# Designing a minibinder against an Erwiniaceae ankyrin repeat protein

The binder covers a run of helices on the target, an ankyrin repeat domain-containing protein from Erwiniaceae. This surface is greasy along its middle, with aromatic and aliphatic side chains, and has acidic residues towards both ends. Ankyrin repeats are well known as protein-binding modules. Everything said here about structure and binding was computed; none of it was measured.

Target sequence: MNTQATSKIEDYKYKRFTSFDAVDDDIFVFNRENMTPLFFNADDAVLAKKHIKAGLSVHHKDVYERTPLFYSKDVKSQVLIKSGADVNACDKYGRTPLFYALKNDDFATIYTLLLNRADLDIISDLLEDELNERALSIKYDIEDEIL

Starting binder, 94 residues: GRSLDLLSAASAILLFVLRRLGSRKEEIRAYKEVYEGYDPEETEELRKEYKKAKEEGDEEKAKEAAKKMLDILYSLLSPETQEKVKDARDAAFE

Co-folded model of the target and the binder:
Amino acid sequence: MNTQATSKIEDYKYKRFTSFDAVDDDIFVFNRENMTPLFFNADDAVLAKKHIKAGLSVHHKDVYERTPLFYSKDVKSQVLIKSGADVNACDKYGRTPLFYALKNDDFATIYTLLLNRADLDIISDLLEDELNERALSIKYDIEDEIL
Amino acid sequence: GRSLDLLSAASAILLFVLRRLGSRKEEIRAYKEVYEGYDPEETEELRKEYKKAKEEGDEEKAKEAAKKMLDILYSLLSPETQEKVKDARDAAFE
Repeated sequence: MNTQATSKIEDYKYKRFTSFDAVDDDIFVFNRENMTPLFFNADDAVLAKKHIKAGLSVHHKDVYERTPLFYSKDVKSQVLIKSGADVNACDKYGRTPLFYALKNDDFATIYTLLLNRADLDIISDLLEDELNERALSIKYDIEDEIL
Repeated sequence: GRSLDLLSAASAILLFVLRRLGSRKEEIRAYKEVYEGYDPEETEELRKEYKKAKEEGDEEKAKEAAKKMLDILYSLLSPETQEKVKDARDAAFE
């Protein structure tokens, strides 16, 4: 496994909510990486629903061309997708949210993304052979269950 | 996944229970049953209780909150699936 790629995944996956200037419940602010509050709290689906209802965009891209979906887990990912997030959005490295879920072995998020038709073909050339074969096997099993 | 830091406690325990089904297709089907019916509002207060208890090091309160969250998620499974994983659910907090 590529150690450098693993380190990058952990850095972005565990990024904490960083400070940004919020003024009296104003959530329309950005941090240094051009992230809104919707990018943070990876496992807080209820907060995500509140932010979306208040007008924060699921399509906003940070400096890496990533949307909030790239940084979310399981149920929050579901909330974002139901609110129109692009399951197949690509960051500046050509990677999708599914790429990072696979690298992190995050089965709940992998299942959520594939159940919502995440396209493995976009990233198949970016994955190590063994991981790609496993991802294809999971995709095949999910496609059987969607019908 | 050797760390549970990627999932809420209830989701992690649900997936652990579902792996006792012995087949990825059955696991995916069961996950979909919960995924389609789950409203995070129903467990929000328990999720907050769990996180606070973990921050305070109160493992007994954390365990109680996690058990209640699992019971809610478990109730969304079909009766067939519930029966298949009942022993694993009961053993999850031993």

Helix 2 of the binder supplied much of the starting interface. I28 and Y31 packed against the target's Y111, while R24, K25 and R29 paired with the target's D141, D144 and E145. Helix 3 reached the other acidic end, where R47 and K51 met the target's D44 and D43. Each round below was compared with the working design, meaning the best predicted so far.

## 1. Round 1: L6D and P40F

L6, in a binder loop, packed on the target's Y14, and its backbone hydrogen-bonded to K73. P40, at helix 3, packed on the target's A45 and V75. Think of L6D with P40F as a predicted downgrade to binding, and a plain one, so the working design was unchanged. F40 gained packing on V46 and V79, but D6 lost Y14 and kept only the backbone bond. Swapping a greasy side chain for a charged one may have cost more than the phenylalanine returned, though the pair was not separated.

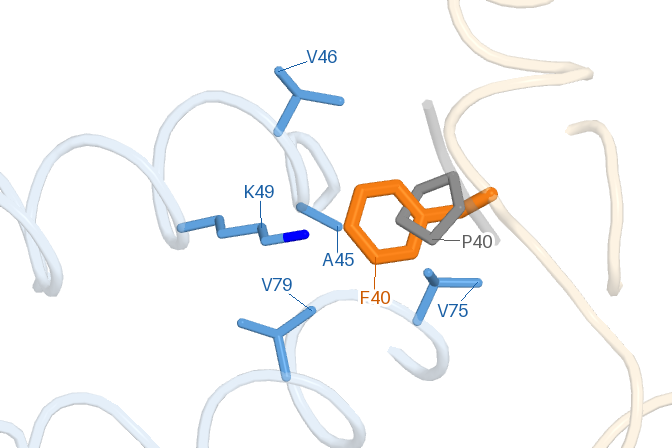
Close-up of P40F, with the old side chain in gray, the new one in orange and the target's A45, V46, K49, V75 and V79 in blue. Each close-up shows one of several predicted models, with close polar atoms joined by dashes; a bond that most other predictions lack is treated as absent in the text.

## 2. Round 2: Y35T and E41F

Y35, on binder helix 2, packed on the target's Q78 and T112 and hydrogen-bonded to N116. E41, on helix 3, packed on the target's V46. Put simply, Y35T and E41F together were predicted to make this binder stick to the target much less tightly, and neither was kept. F41 added packing on K49 and K50, but T35 made only slight contact with Q78. Threonine is probably too small to replace what tyrosine did there.

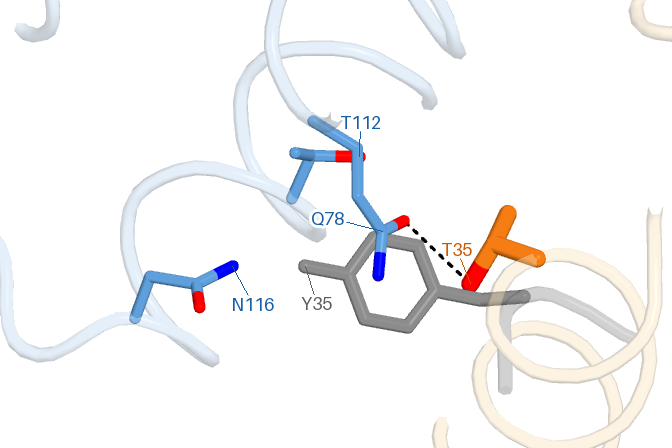
Close-up of Y35T beside the target's Q78, T112 and N116.

## 3. Round 3: I28W and D39V

I28, in the middle of helix 2, packed on the target's Y111, D141, I142 and E145. D39, in a binder loop, made marginal contact with the target's K49. Note on I28W with D39V: predicted binding went down sharply, and the working design stood. The model could not place the new complex reliably, so there were no new contacts to read. Tryptophan's bulk may not suit a spot filled by isoleucine, but D39V could also have contributed.

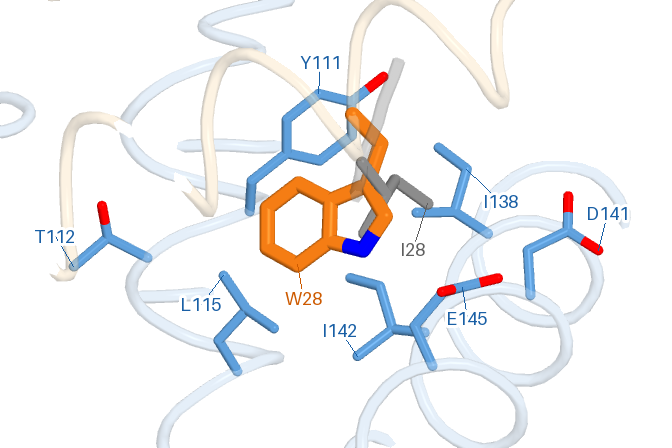
Close-up of I28W, laid onto the earlier design's pose, with the target's Y111, T112, L115, I138, D141, I142 and E145.

## 4. Round 4: R29K and Y35Q

R29, on helix 2, packed on the target's E145 and formed a salt bridge with it. Y35 still had its contacts with the target's Q78, T112 and N116. Following R29K and Y35Q, this binder was predicted to bind the target about as strongly as before; the working design kept R29 and Y35. K29 still packed on E145, without the salt bridge. Q35 packed on Q78 and hydrogen-bonded to T112, so a longer polar side chain seems able to stand in for part of the tyrosine's role.

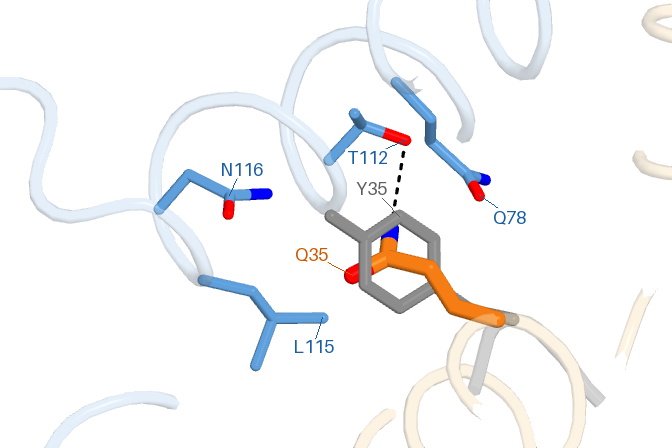
Close-up of Y35Q with the target's Q78, T112, L115 and N116.

## 5. Round 5: D5E, I28M and E41L

D5, in a loop, sat at the edge of contact with the target's K73. I28 packed on the target's Y111, D141, I142 and E145, and E41 on its V46. Think of this trio as a large predicted downgrade to binding; all three substitutions were dropped. No trustworthy placement emerged, so the loss cannot be traced to a contact. Methionine is greasy like isoleucine but more flexible, which may have mattered at position 28.

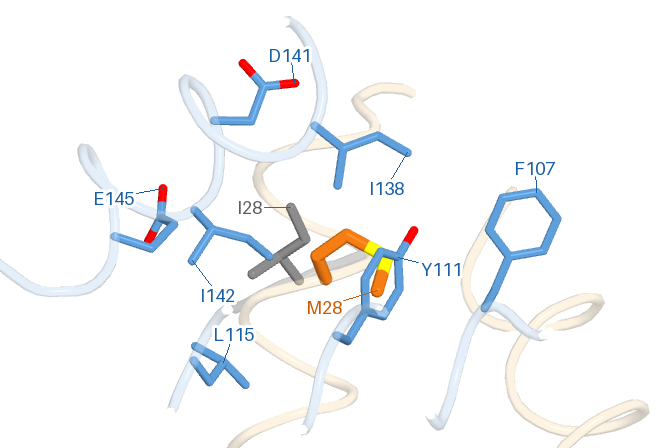
Close-up of I28M, laid onto the earlier design's pose, with the target's F107, Y111, L115, I138, D141, I142 and E145.

## 6. Round 6: E27M

E27, on helix 2, packed on the target's Y111 and hydrogen-bonded to it. Put simply, E27M alone was predicted to make this binder stick to the target far less tightly, and E27 stayed. The modelled complex was too uncertain to show what M27 touched. Methionine cannot replace the glutamate's hydrogen bond, which is a likely part of the loss.

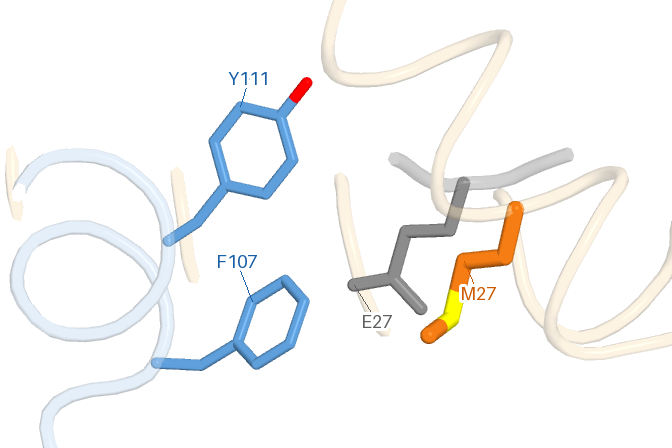
Close-up of E27M near the target's F107 and Y111.

## 7. Round 7: E27Q, Y31E and K51L

E27 held its contacts with the target's Y111. Y31, also on helix 2, packed on the target's A108, Y111 and L115 and hydrogen-bonded to T112 and the backbone of A108. K51, on helix 3, formed a salt bridge with the target's D43. Note on this trio: predicted binding went far down, and nothing was carried forward. Again the computed position was unreliable. Y31E put a charge where an aromatic ring had packed, and K51L removed the charge facing D43; either could have hurt.

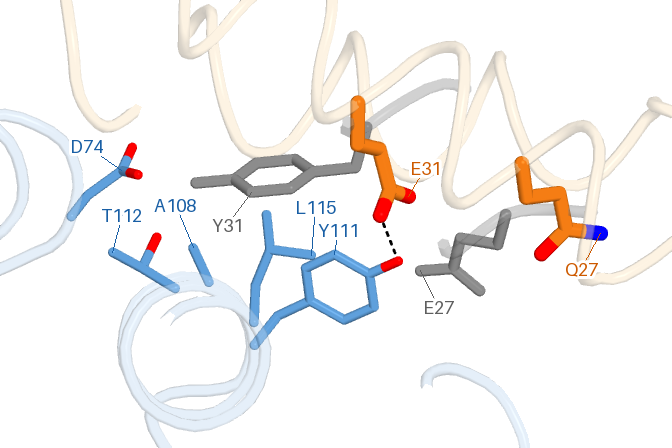
Close-up of Y31E and E27Q with the target's D74, A108, Y111, T112 and L115.

## 8. Round 8: G1Y, D5V and R24T

The backbone of G1 hydrogen-bonded to the target's D105, and D5 was barely in reach of K73. R24, on helix 2, packed on the target's I138, hydrogen-bonded to S137 and formed a salt bridge with D141. Following these substitutions, this binder was predicted to bind the target much more weakly, so the working design did not move. The new residues could not be positioned with any certainty. Threonine has no charge to pair with D141, a plausible contributor.

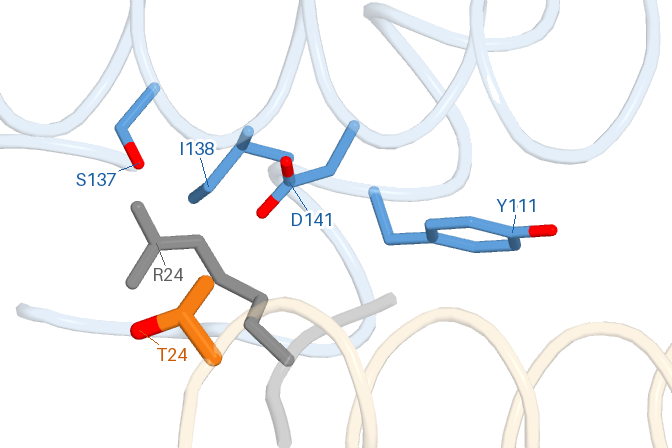
Close-up of R24T with the target's Y111, S137, I138 and D141.

## 9. Round 9: A9G and E44D

A9, in a loop, had no steady contact with the target. E44, on helix 3, packed on the target's V46 despite lying near the like-charged D44. Think of A9G with E44D as a predicted upgrade to binding; both were carried forward. G9 came just within reach of the target's D74. D44 of the binder kept the V46 packing and the unfavorable charge pairing, so the contacts do not clearly explain the gain.

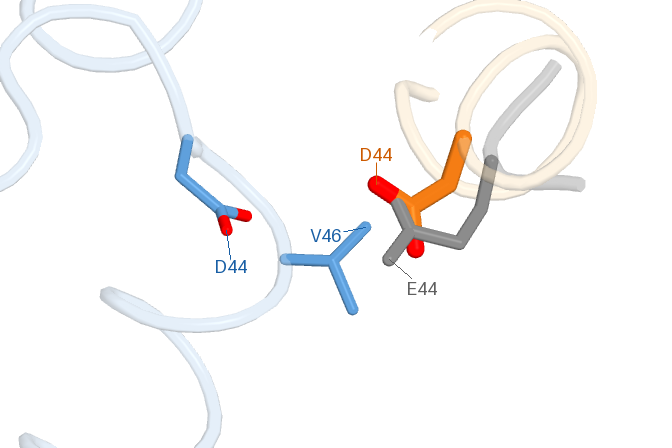
Close-up of E44D with the target's D44 and V46.

## 10. Round 10: L15I, R19Y and P40T

On helix 1, L15 packed on the target's F107, A108 and Y111, and R19 on F107. P40 packed on the target's A45 and V75. Put simply, this trio was predicted to make the binder stick to the target far less tightly, and the working design was retained. The binder shifted on the surface. I15 lost Y111, while Y19 and T40 kept no steady contact. Less greasy packing fits the drop, but the shift blurs each substitution's share.

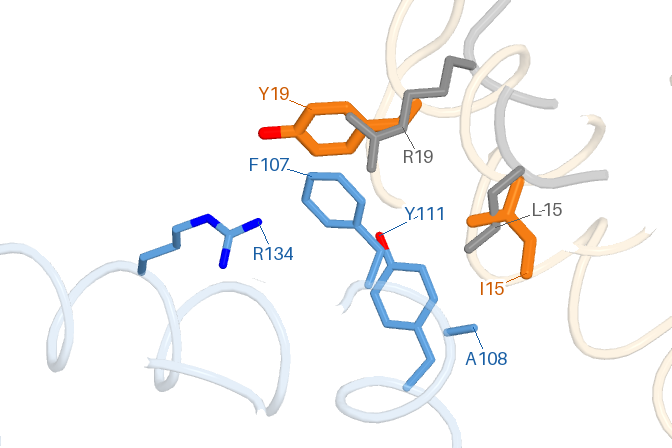
Close-up of L15I and R19Y with the target's F107, A108, Y111 and R134.

## 11. Round 11: R2L, Y38H and E45D

Y38, in the loop before helix 3, packed on the target's V75. R2, in a loop, and E45, on helix 3, had no steady target contact. Note on this trio: predicted binding went up, and all three joined the working design. H38 still packed on V75, and neither L2 nor D45 gained a contact. The interface offers no clear reason for the improvement.

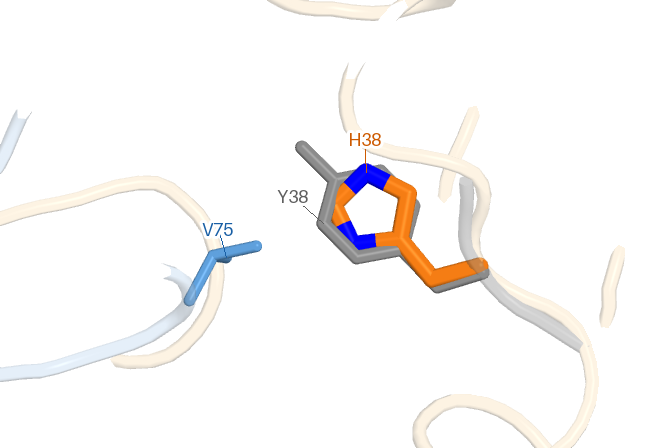
Close-up of Y38H with the target's V75.

## 12. Round 12: A12G

A12, on helix 1, had no steady contact with the target. Following A12G, this binder was predicted to bind about as strongly as before, and A12 was kept. G12 made no steady contact either, in line with so small a change.

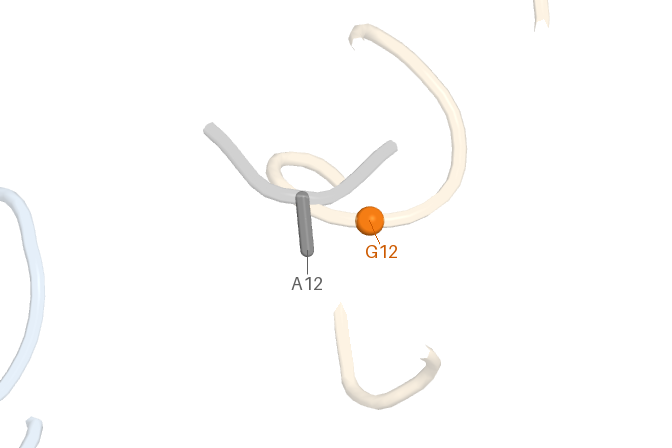
Close-up of A12G, with no target residue close enough to be drawn.

## 13. Round 13: L76I

L76, on helix 4, also lay away from the target. Think of L76I as a roughly neutral substitution for predicted binding; the working design kept L76. I76 touched nothing on the target, and the two side chains are alike in size and greasiness.

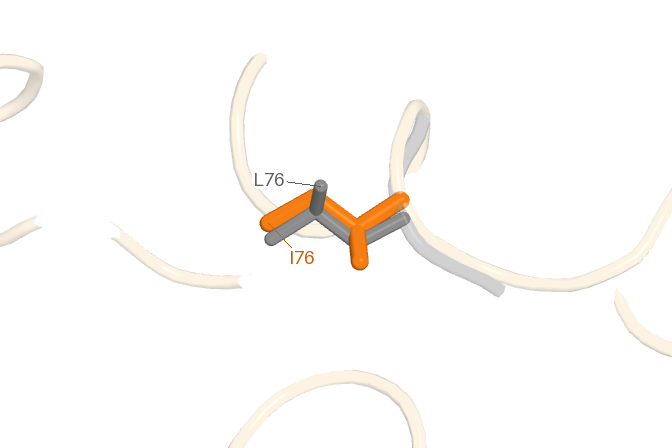
Close-up of L76I, with no target residue close enough to be drawn.

## 14. Round 14: S11A, E27P and E41D

S11, on helix 1, hydrogen-bonded to the target's D74. E27 packed on and hydrogen-bonded to the target's Y111, and E41 packed on V46. Put simply, this trio was predicted to make the binder stick to the target far less tightly, and none of it was kept. A11 held D74 through its backbone, and D41 formed a salt bridge with K49, but P27 lost Y111. Proline, which tends to disrupt helices, is a reasonable suspect.

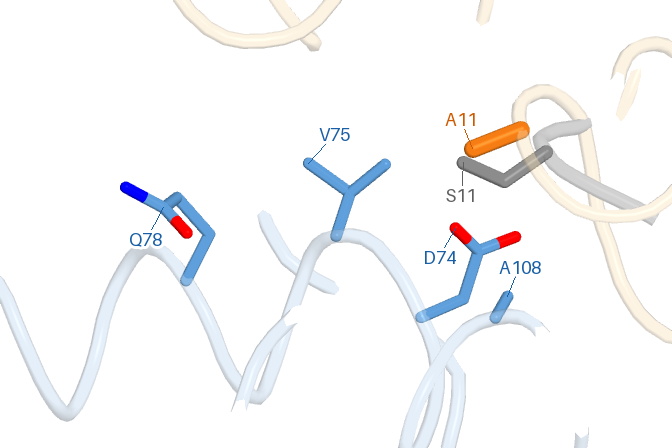
Close-up of S11A with the target's D74, V75, Q78 and A108.

## 15. Round 15: T81S

T81, on helix 5, had no steady contact with the target. Note on T81S: predicted binding went up, and S81 entered the working design. S81 itself still touched nothing. Elsewhere, S8 and the backbone of G9 hydrogen-bonded to the target's D74, and S11 to Q78. How so distant and mild a substitution would cause this is unclear.

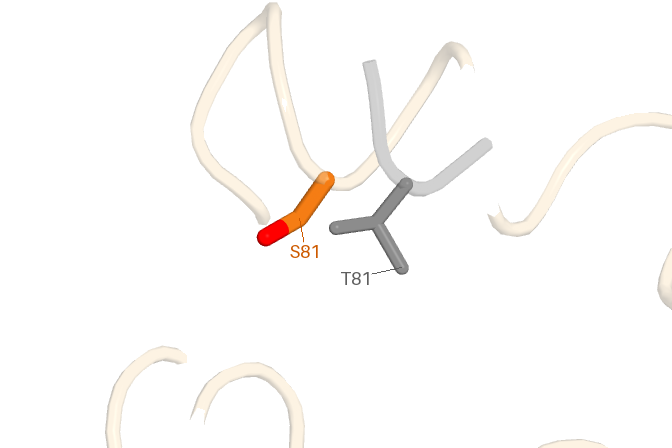
Close-up of T81S, with no target residue close enough to be drawn.

## 16. Round 16: A12I, R19W and R47N

The backbone of A12 now hydrogen-bonded to the target's D74. R19 packed on F107, and R47, on helix 3, formed salt bridges with D43 and D44. Following this trio, the binder was predicted to bind the target much more weakly, and the working design stayed put. I12 lost the backbone bond, W19 lost F107, and N47 had only faint contact with D43. Asparagine carries no charge to pair with the two aspartates, a likely part of the loss.

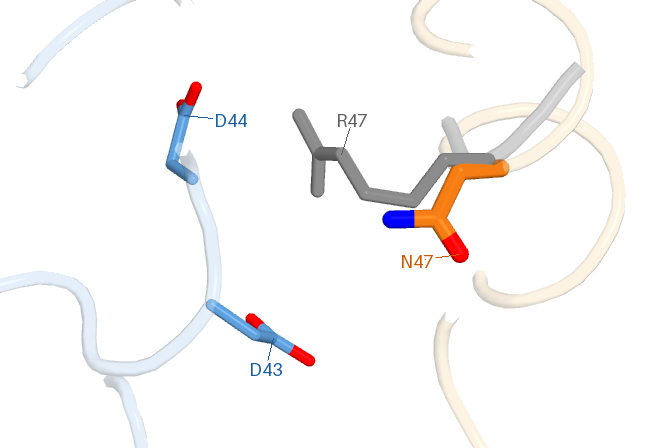
Close-up of R47N with the target's D43 and D44.

## The best design

The working design from round 15 finished as the best, with predicted binding far stronger than the start's. It carries A9G, E44D, R2L, Y38H, E45D and T81S.

Final binder: GLSLDLLSGASAILLFVLRRLGSRKEEIRAYKEVYEGHDPEETDDLRKEYKKAKEEGDEEKAKEAAKKMLDILYSLLSPESQEKVKDARDAAFE

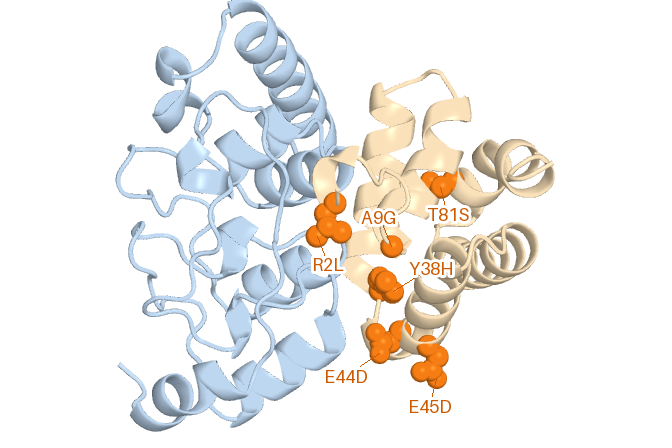
The whole final complex, with the target in pale blue, the binder in pale orange and the side chains that differ from the start as orange spheres.

## What this target wants from a binder

The predictions favor a helix 2 that mixes greasy and charged side chains. I28 and Y31 pack around the target's Y111, and every substitution tried at either position came with a large predicted loss, though always in company. E27 has the firmest support, because E27M failed alone in the predictions. Its hydrogen bond may not be the whole story, since the final model shows only packing on Y111. At position 35, tyrosine or glutamine looks preferable to threonine, whose test also included E41F.

Positive side chains suit the acidic ends of the site: R24, K25 and R29 near the target's D141, D144 and E145, and R47 and K51 near D43 and D44. Neutral replacements at 24, 47 and 51 all sat in groups that fared far worse, whereas R29K, which kept the charge, was tolerated alongside Y35Q.

On helix 1, the predictions favor leucine at 15 and a small residue at 12, with the evidence for avoiding bulk at 12 coming from a combined round. P40 is best left alone, although its substitutions were never isolated either. The gains came from mild changes at the edge of the interface or outside it, and the contacts do not fully explain them. They are better treated as leads to test singly than as rules.